# Editing a Minibinder Against Prophage Minor Tail Protein Z

Target, prophage minor tail protein Z (GPZ), possibly one domain of it: MITYEYDRNTLARVEKKLGSLKSEAPKALKNAINQTAKQARKDLATEAQKTYVVKSGRFNKAMTIKNATQGSLEAIIKATGAPMELKDYKVSPATARTGANRPDLTKAKVLKAGSMKGLQKGNIKAFVAKFSSGHASVAQRRGSARLPLKVLFSNSIPKMLGNEKRVYGIVRPTIEQNLQENVDKQVRKILEA

Starting design, a 63-residue minibinder: MDKEELQDYFSQVINEFINDDDDDDFFSVTPDEFREEAKKRFGKKLSPGDLQEVIEMFEKKFR

Co-folded model of the target and the binder:
């Protein structure tokens, strides 16, 4: 869950700028915060899509916005989702292979900038397997027994969106700048009406 | 149990298998491990039928 809140000094500054129209400050802030949250959702999805090898649209679909009201003056971007199967990132080969077409080592990566990593734990290699359900996964034997297979996962969309180094931390300065710009726009709109 | 509740419980069980903070890494889950973790976490909270629905979400997919 990603929460955006205004700085308490921001309300006072908006009231000062509005002067005799200071009763409009909560409305101006609500509108600015909500526009900022809409921009933030888009910017988060764009940055996450640039960072992770995840199918297009999944970051947007995972986020919802609870809009600010004049009373709350807080917008919340909530992201939901379980850890994703490794197959939903980049895997090579991406399909089950047998015989001479089978590579020595199946590889995967989660980051667009990252190198493909060989999927091996000790002597046990992972591979794309198709289950009797029809579902395909990156899977690995637990030991010498053929079954049950271990299914490989990586992080969830909420954890990816909230990553300080790779996504949220990069987008945060833009969110702060957009709030200031949207506040100024709302104040100007009120003063010029 | 509606689908949104089922997905939420499923997600909470899978999240217990995350072992580090690095997004570049991965982890593994077996049907047996999922079943045991679901029982451990929700065995007292959920009815046996609801718990079995959560467990079957994993087991039917990966069987």
């Amino acid at each position: 869950m990603i929460t955006y809140e205004y700085d308490r000094n921001t309300l006072a500054r908006v009231e000062k700028k509005l002067g005799s129209l200071k009763s409009e400050a909560p409305k101006a802030l609500k509108n600015a915060i909500n526009q900022t949250a809409k921009q933030a959702r888009k910017d988060l999805a764009t940055e996450a899509q640039k960072t992770y090898v995840v199918k297009s649209g999944r970051f947007n679909k995972a986020m919802t916005i609870k809009n600010a009201t004049q009373g709350s003056l807080e917008a919340i971007i909530k992201a939901t989702g379980a850890p994703m199967e490794l197959k939903d990132y980049k895997v090579s080969p991406a399909t089950a292979r047998t015989g001479a077409n089978r590579p020595d080592l199946t590889k995967a990566k989660v980051l667009k900038a990252g190198s493909m990593k060989g999927l091996q734990k000790g002597n046990i290699k992972a591979f794309v397997a198709k289950f009797s359900s029809g579902h395909a996964s990156v899977a690995q034997r637990r030991g010498s027994a053929r079954l049950p297979l271990k299914v490989l996962f990586s992080n969830s969309i909420p954890k990816m969106l909230g990553n300080e180094k790779r996504v949220y931390g990069i987008v945060r300065p833009t969110i702060e700048q957009n709030l200031q710009e949207n506040v100024d726009k709302q104040v100007r709109k009120i003063l010029e009406a | 149990m509606d689908k949104e509740e089922l997905q939420d419980y499923f997600s909470q069980v899978i999240n217990e298998f995350i072992n580090d903070d690095d997004d570049d890494d991965f982890f593994s889950v077996t049907p047996d491990e999922f079943r045991e973790e679901a029982k451990k976490r929700f065995g007292k909270k959920l009815s046996p039928g609801d718990l079995q629905e959560v467990i079957e979400m994993f087991e039917k997919k990966f069987r």

Nothing here was tested at the bench: the structures, and every effect on binding, are a model's predictions.

## Glu33→Leu

For the Glu33→Leu variant, binding to the target probably persisted unchanged relative to the starting design, so the edit was not kept. Glu33 sits on the binder's second helix, where it formed a salt bridge with the target's Arg142. Leu33 made no steady contact with the target. The binder's Asp32, next door, formed a salt bridge with Arg142 instead, which may have made up for the lost charge pair, although Phe10 also lost its contact with the target's Ala82.

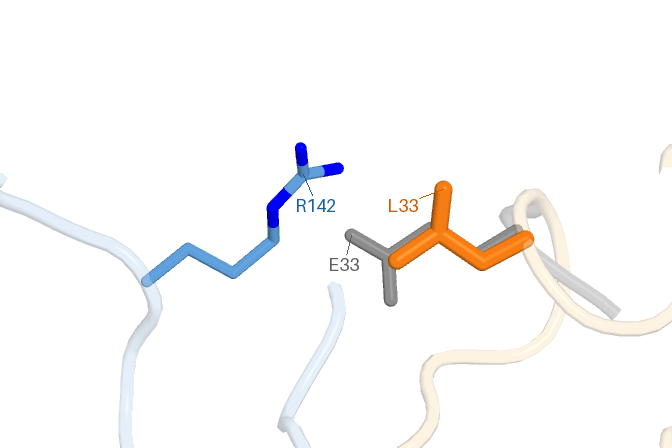
Glu33→Leu, with the old side chain in gray, the new one in orange and the target's Arg142 in blue. Each close-up shows one of several predicted models, with close polar atoms joined by dashes; some don't hold up in repeat predictions, and the text doesn't count them.

## Lys60→His

After Lys60→His, the predicted affinity for the target was the same as that of the best design so far, still the starting one, and the edit was dropped. Position 60 lies on the binder's third helix, at the rim of the interface. Lysine made only marginal contact with the target's Ser133, and so did histidine. A side chain with so little to do at the interface probably has little to lose, whichever of these two it is.

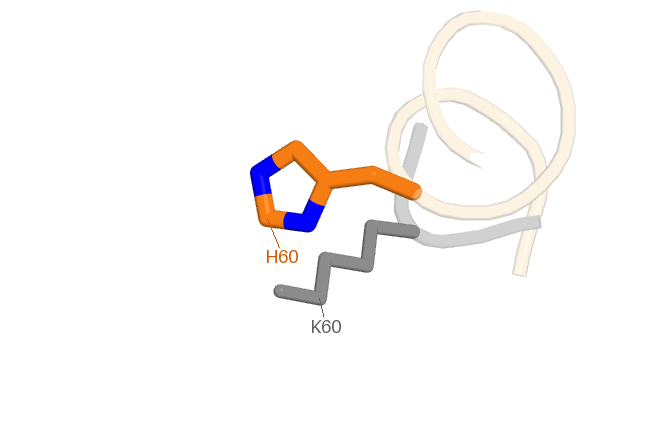
Lys60→His, with no target residue close enough to be drawn.

## Glu33→Phe

From what the model says, Glu33→Phe likely diminished binding, and by a large margin; the starting design remained the best. Position 33 had faced Arg142 through a salt bridge. With phenylalanine there, the model gave no reliable placement of the binder, so there are no new contacts to read. Since leucine was tolerated at this position, loss of the charge alone is a poor explanation. The bulk of the aromatic ring is a likelier one.

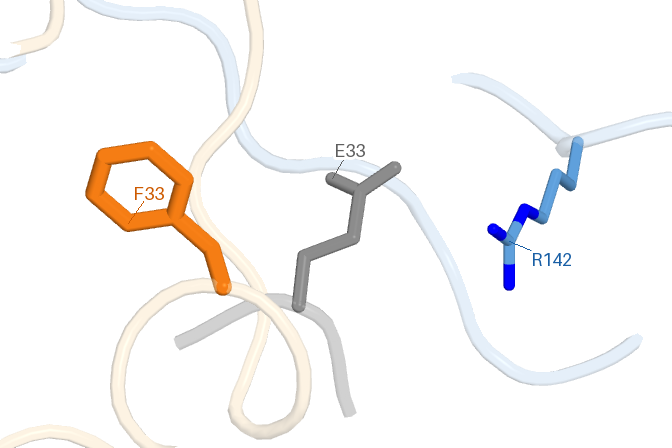
Glu33→Phe, laid onto the earlier design's pose, with the target's Arg142.

## Val29→Trp

Note on Val29→Trp: predicted binding went down, far below the best design so far, and the edit was rejected. Val29 belongs to the binder's short strand. Its backbone paired with the backbone of the target's Val151, while its side chain rested against the target's Phe153. The tryptophan variant had no dependable pose. Tryptophan is much larger than valine, and there was probably no room for it beside the target strand.

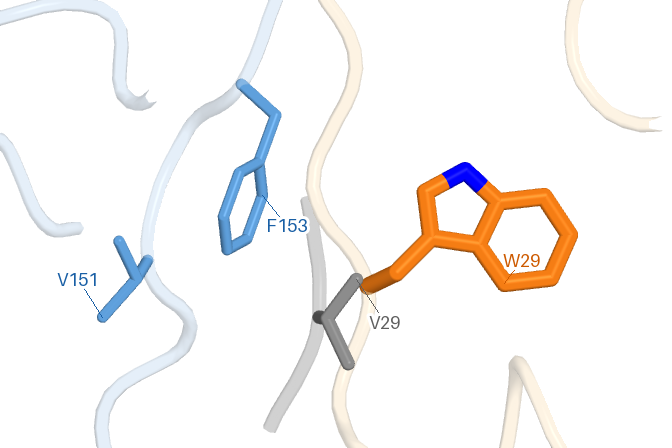
Val29→Trp, with the target's Val151 and Phe153.

## Ser11→Ala

As long as Ser11→Ala was included, the binder was predicted to outbind the running best, and the edit was carried forward. Position 11 is on the first helix, against the target's Ala82. Alanine kept that contact and removed only a hydroxyl group. A small nonpolar side chain probably suits a nonpolar neighbor better than a polar one does. The gain came even though the salt bridge between the binder's Glu33 and the target's Arg142 disappeared from the model.

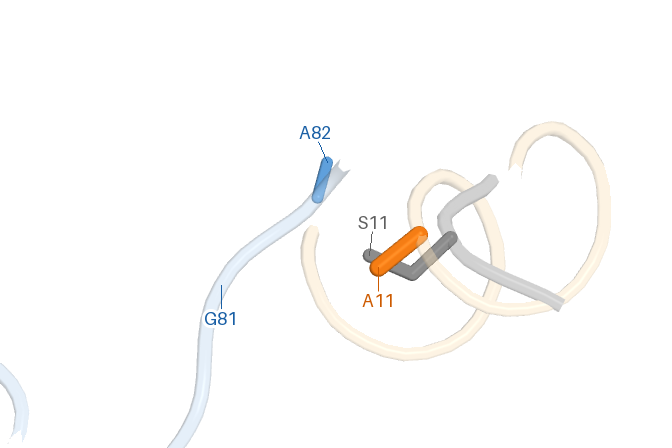
Ser11→Ala, with the target's Gly81 and Ala82.

## Phe62→Arg

With Phe62→Arg in place, the binder appeared, in the model, to underperform the running best by a wide margin, and the edit was discarded. Phe62, near the binder's C-terminal end, was nestled among the target's Glu85, Phe131, His135, Val151 and Phe153. The arginine variant gave no trustworthy pose. Glu85 could in principle attract a positive charge, but most likely that did not repay the loss of a large aromatic group from a largely nonpolar site.

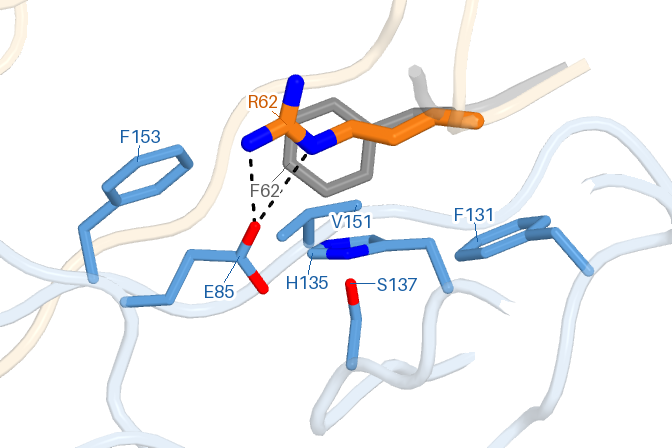
Phe62→Arg, with the target's Glu85, Phe131, His135, Ser137, Val151 and Phe153.

## Ile14→Met

For the Ile14→Met variant, binding to the target probably improved over the best design so far, and methionine was kept. Position 14 is on the first helix, facing the target's Pro83 and Phe153. Both side chains touched the same two residues, so the contact list does not explain the gain. Methionine's longer, more flexible chain may simply settle better there. The salt bridge between the binder's Glu33 and the target's Arg142 also returned.

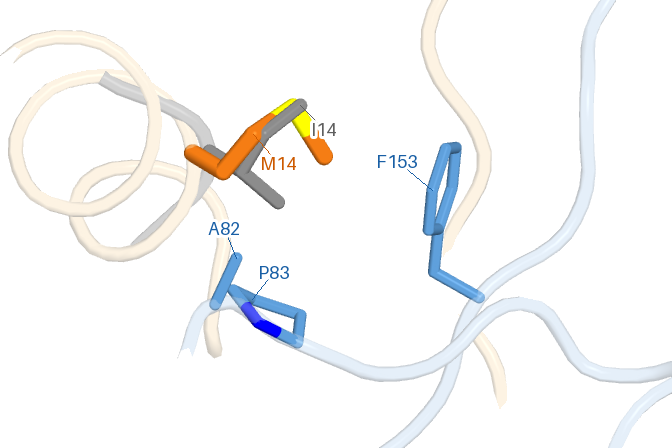
Ile14→Met, with the target's Ala82, Pro83 and Phe153.

## Phe27→His

After Phe27→His, the predicted affinity for the target was much lower than that of the best design so far, which stayed in place. Phe27, on the binder's strand, lay against the target's Pro83, Phe153 and Ser154. Histidine kept the backbone pairing with Phe153 but lost all the side-chain packing. A new salt bridge from the binder's Asp21 to the target's Lys159 did not rescue the variant. Histidine is smaller and more polar than phenylalanine, which probably made it a poor substitute.

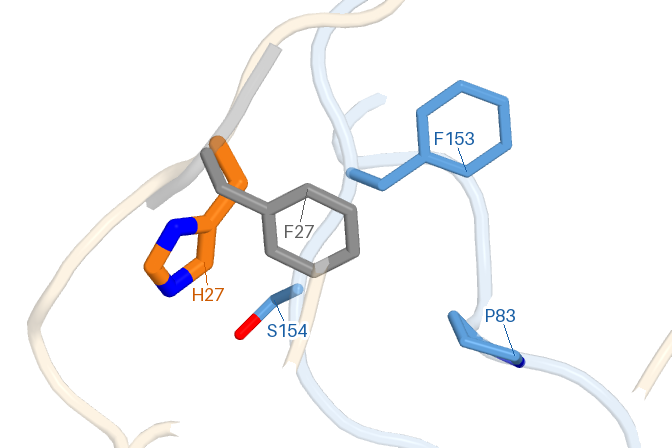
Phe27→His, with the target's Pro83, Phe153 and Ser154.

## Phe26→Ile

From what the model says, Phe26→Ile likely enhanced binding, and the edit joined the best design so far. Residue 26 sits in the loop just before the strand. Phenylalanine had reached the target's Leu86, Ala108, Val110, Lys117 and Leu119; isoleucine touched only Leu86 and Leu152. The backbones of the binder's Asn19 and Asp22 gained hydrogen bonds to Lys159, while the Glu33 salt bridge with Arg142 was lost again. Fewer direct contacts make the gain hard to explain, though a smaller nonpolar group may fit with less strain.

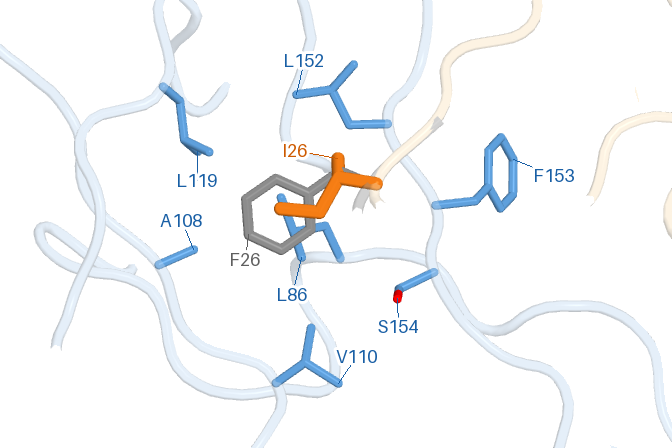
Phe26→Ile, with the target's Leu86, Ala108, Val110, Leu119, Leu152, Phe153 and Ser154.

## Val29→Gly

Note on Val29→Gly: predicted binding went down sharply against the best design so far, and valine stayed. Glycine still paired with the backbone of the target's Val151, but nothing was left to cover Phe153. The binder's Asp22 and Asp23 also lost hydrogen bonds to the target, at Lys159, Asn155 and Asn163. Backbone pairing was evidently not enough in the model; the strand probably also needs a nonpolar side chain here, and the tryptophan result suggests one of modest size.

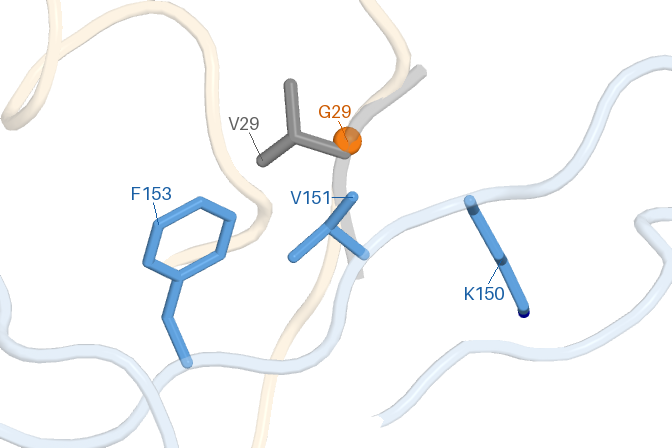
Val29→Gly, with the target's Lys150, Val151 and Phe153.

## Phe10→Leu

As long as Phe10→Leu was included, the binder was predicted to underperform the running best, and the edit was not kept. Phe10, on the first helix, touched the target's Ala82; leucine made no steady contact. The side chain of the binder's Asn15 gained hydrogen bonds to Gly81 and Ser156, but Val29 lost its backbone pairing with Val151, and Asn19 and Asp22 lost theirs with Lys159. Leucine's smaller, non-aromatic side chain probably covers this spot less well.

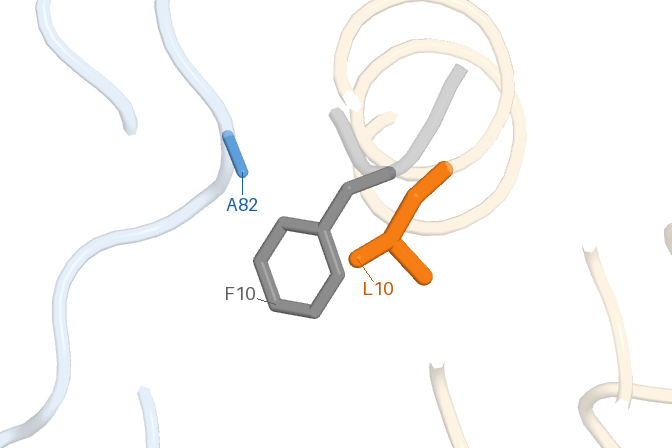
Phe10→Leu, with the target's Ala82.

## Asp23→Ala

With Asp23→Ala in place, the binder appeared, in the model, to match the running best, which was left as it was. Asp23, in the loop before the strand, had a side-chain hydrogen bond to the target's Asn163 and a salt bridge with Arg166. Alanine gave up both, kept the backbone hydrogen bond to Asn155 and gained contact with Tyr52. That nonpolar contact may have offset the lost polar ones, so the charge here seems helpful at most, not essential.

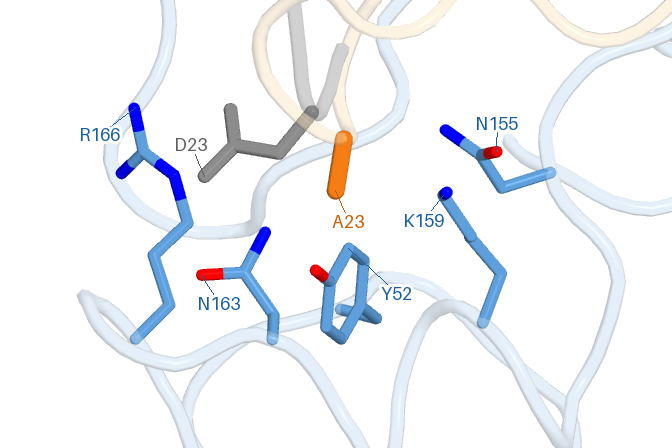
Asp23→Ala, with the target's Tyr52, Asn155, Lys159, Asn163 and Arg166.

## Ile18→Arg + Thr30→Asp + Arg63→Asn

For the Ile18→Arg + Thr30→Asp + Arg63→Asn variant, binding to the target probably improved over the best design so far, and all three edits were carried forward. In the loop after the first helix, Arg18 gave up Pro83, stayed against Lys159 and gained a hydrogen bond to Ser156. Just after the strand, Asp30 formed salt bridges with the target's Arg142 and Lys150, where threonine had only made contact. At the C-terminus, Asn63 kept the backbone bonds to Ser132. An acid between two basic residues is a plausible contributor, but the edits were not separated.

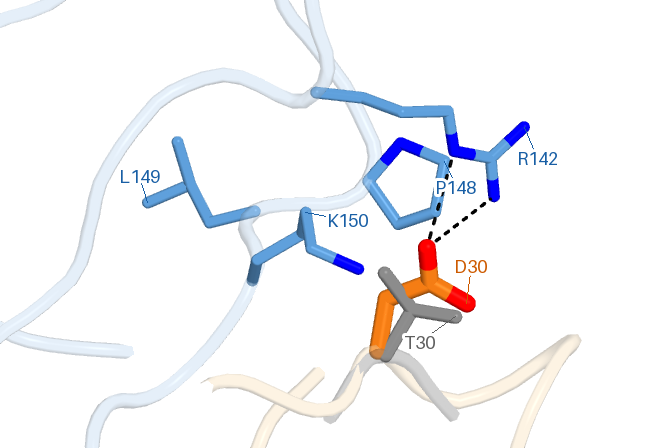
Thr30→Asp, with the target's Arg142, Pro148, Leu149 and Lys150.

## Ser28→Asp

After Ser28→Asp, the predicted affinity for the target was the same as that of the best design so far, and serine was retained. Position 28 is on the strand, beside the target's Lys150 and Leu152. Aspartate kept those contacts and added salt bridges with Lys121 and Lys150, plus a hydrogen bond to Gln140. More contacts brought no predicted gain, perhaps because a charged group must give up water to make them.

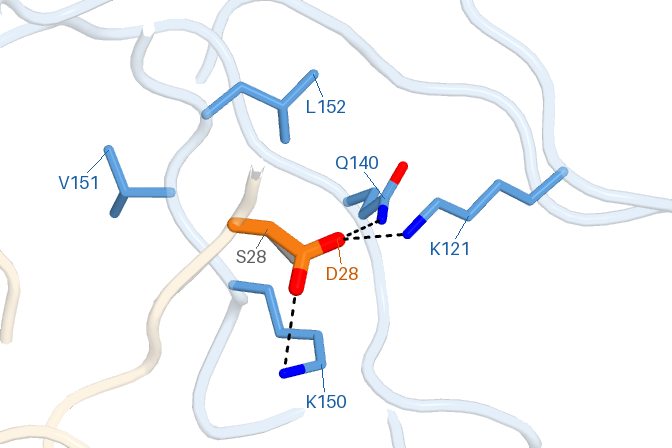
Ser28→Asp, with the target's Lys121, Gln140, Lys150, Val151 and Leu152.

## Phe10→Met + Asp20→His + Asp25→Glu

From what the model says, Phe10→Met + Asp20→His + Asp25→Glu likely diminished binding, and by a large margin, so none of the three was kept. Met10 had only a faint contact with the target's Ala82, and His20 lost Asp20's slight one with Lys159. Glu25 preserved the backbone hydrogen bond to Ser154. Elsewhere, Asn15 came away from Pro83, and Asp30 lost its salt bridge with Lys150. Phe10→Leu had also lowered predicted binding, so position 10 may be part of the cause, but the shares cannot be divided.

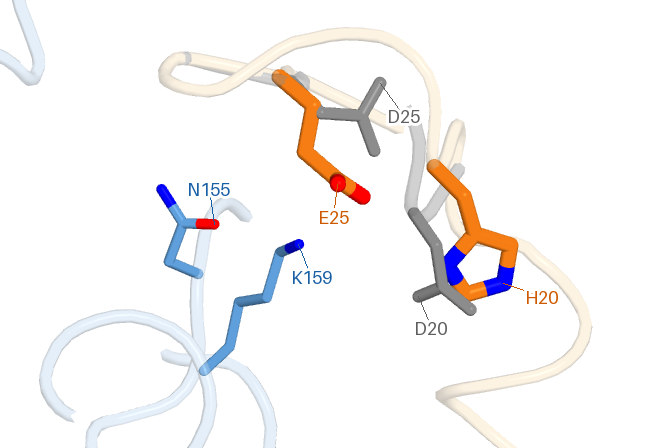
Asp25→Glu and Asp20→His, with the target's Asn155 and Lys159.

## Asp20→Tyr

Note on Asp20→Tyr: predicted binding went down compared with the best design so far, and aspartate stayed. Position 20 lies in the loop after the first helix, where Asp20 only grazed the target's Lys159. Tyrosine made no steady contact, and the neighboring Asn19 lost its backbone hydrogen bond to the same lysine. Removing a negative charge near a positive one may have hurt, though so slight a contact leaves that uncertain.

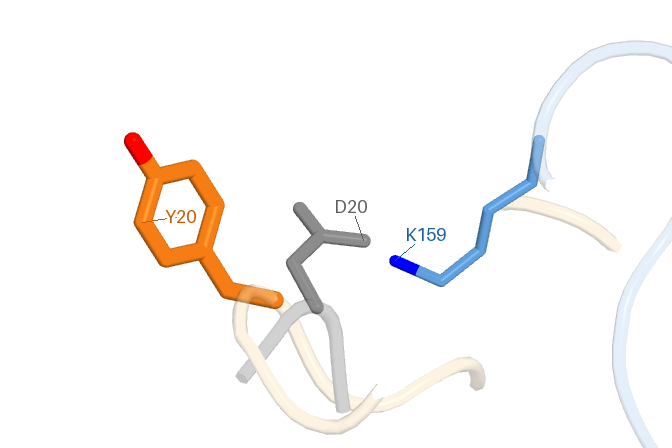
Asp20→Tyr, with the target's Lys159.

## Met14→Trp

As long as Met14→Trp was included, the binder was predicted to underperform the running best by far, and methionine was retained. Met14 lay against the target's Pro83 and Phe153. The tryptophan variant yielded no pose worth trusting. Tryptophan is nonpolar enough for this neighborhood, so its size and rigidity are the likelier trouble.

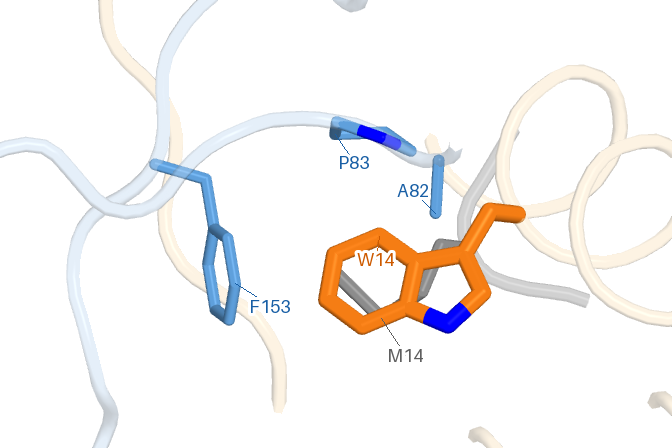
Met14→Trp, with the target's Ala82, Pro83 and Phe153.

## Phe27→Gly

With Phe27→Gly in place, the binder appeared, in the model, to fall far short of the running best, and phenylalanine stayed. Glycine kept the backbone pairing with the target's Phe153 but lost the packing against Pro83, Phe153 and Ser154. Asp30 also lost its salt bridge with Lys150. As with histidine, intact backbone pairing probably could not replace the large aromatic side chain.

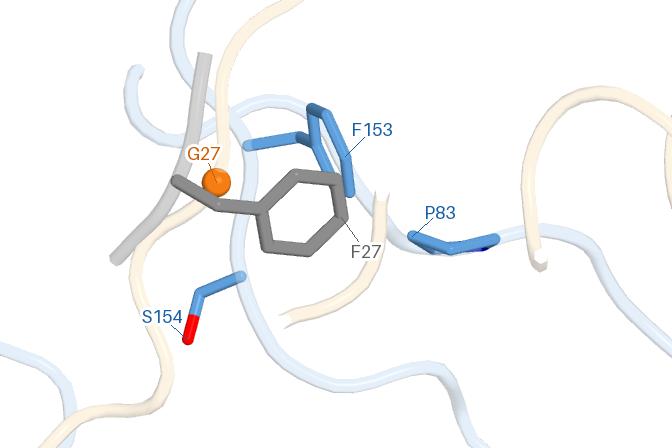
Phe27→Gly, with the target's Pro83, Phe153 and Ser154.

## The best design overall

The best design overall was the one that carried Ser11→Ala, Ile14→Met, Phe26→Ile, Ile18→Arg, Thr30→Asp and Arg63→Asn. It was predicted to bind far better than the starting design.

Final design: MDKEELQDYFAQVMNEFRNDDDDDDIFSVDPDEFREEAKKRFGKKLSPGDLQEVIEMFEKKFN

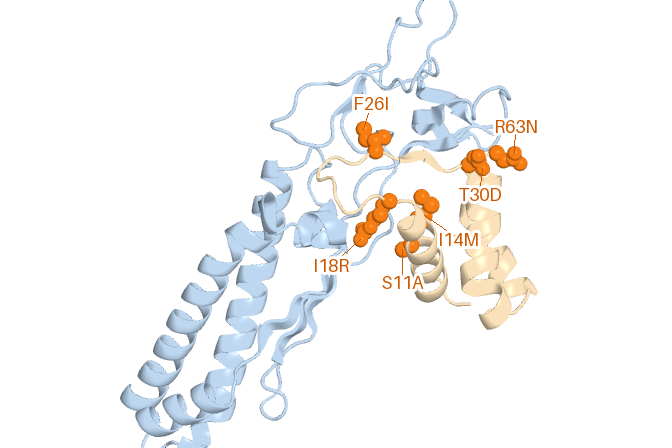
The whole final complex, with the target in pale blue, the binder in pale orange and the side chains that differ from the start as orange spheres.

## What this target wants from a binder

The predictions favor a binder strand that pairs with the target's Val151 and Phe153 and also brings nonpolar side chains. Position 27 favors phenylalanine: histidine and glycine both kept the pairing and still fell far behind. Position 29 favors valine over either tryptophan or glycine. Phenylalanine at 62 suits the pocket around Phe131, Val151 and Phe153, and arginine there is best avoided.

On the first helix, the predictions favor alanine at 11 beside the target's Ala82, and methionine at 14 against Pro83 and Phe153, with tryptophan avoided. Phenylalanine at 10 looks better than leucine; methionine was tried there only alongside other edits. In the loop, isoleucine at 26 is favored over phenylalanine, despite touching less of the target.

The target's basic residues invite acids, but not every added charge pays. Aspartate at 30, between Arg142 and Lys150, came with a gain shared with arginine at 18 and asparagine at 63, so its own worth is unproven. Aspartate at 20, near Lys159, is favored over tyrosine. Aspartate at 23 could become alanine, and serine at 28 could become aspartate, with little predicted change. Position 33 tolerated leucine but not phenylalanine, and position 60 accepted histidine as readily as lysine. Overall, the predictions favor securing the nonpolar core first, keeping oversized side chains out of tight spots, and treating extra salt bridges as possible rather than certain gains.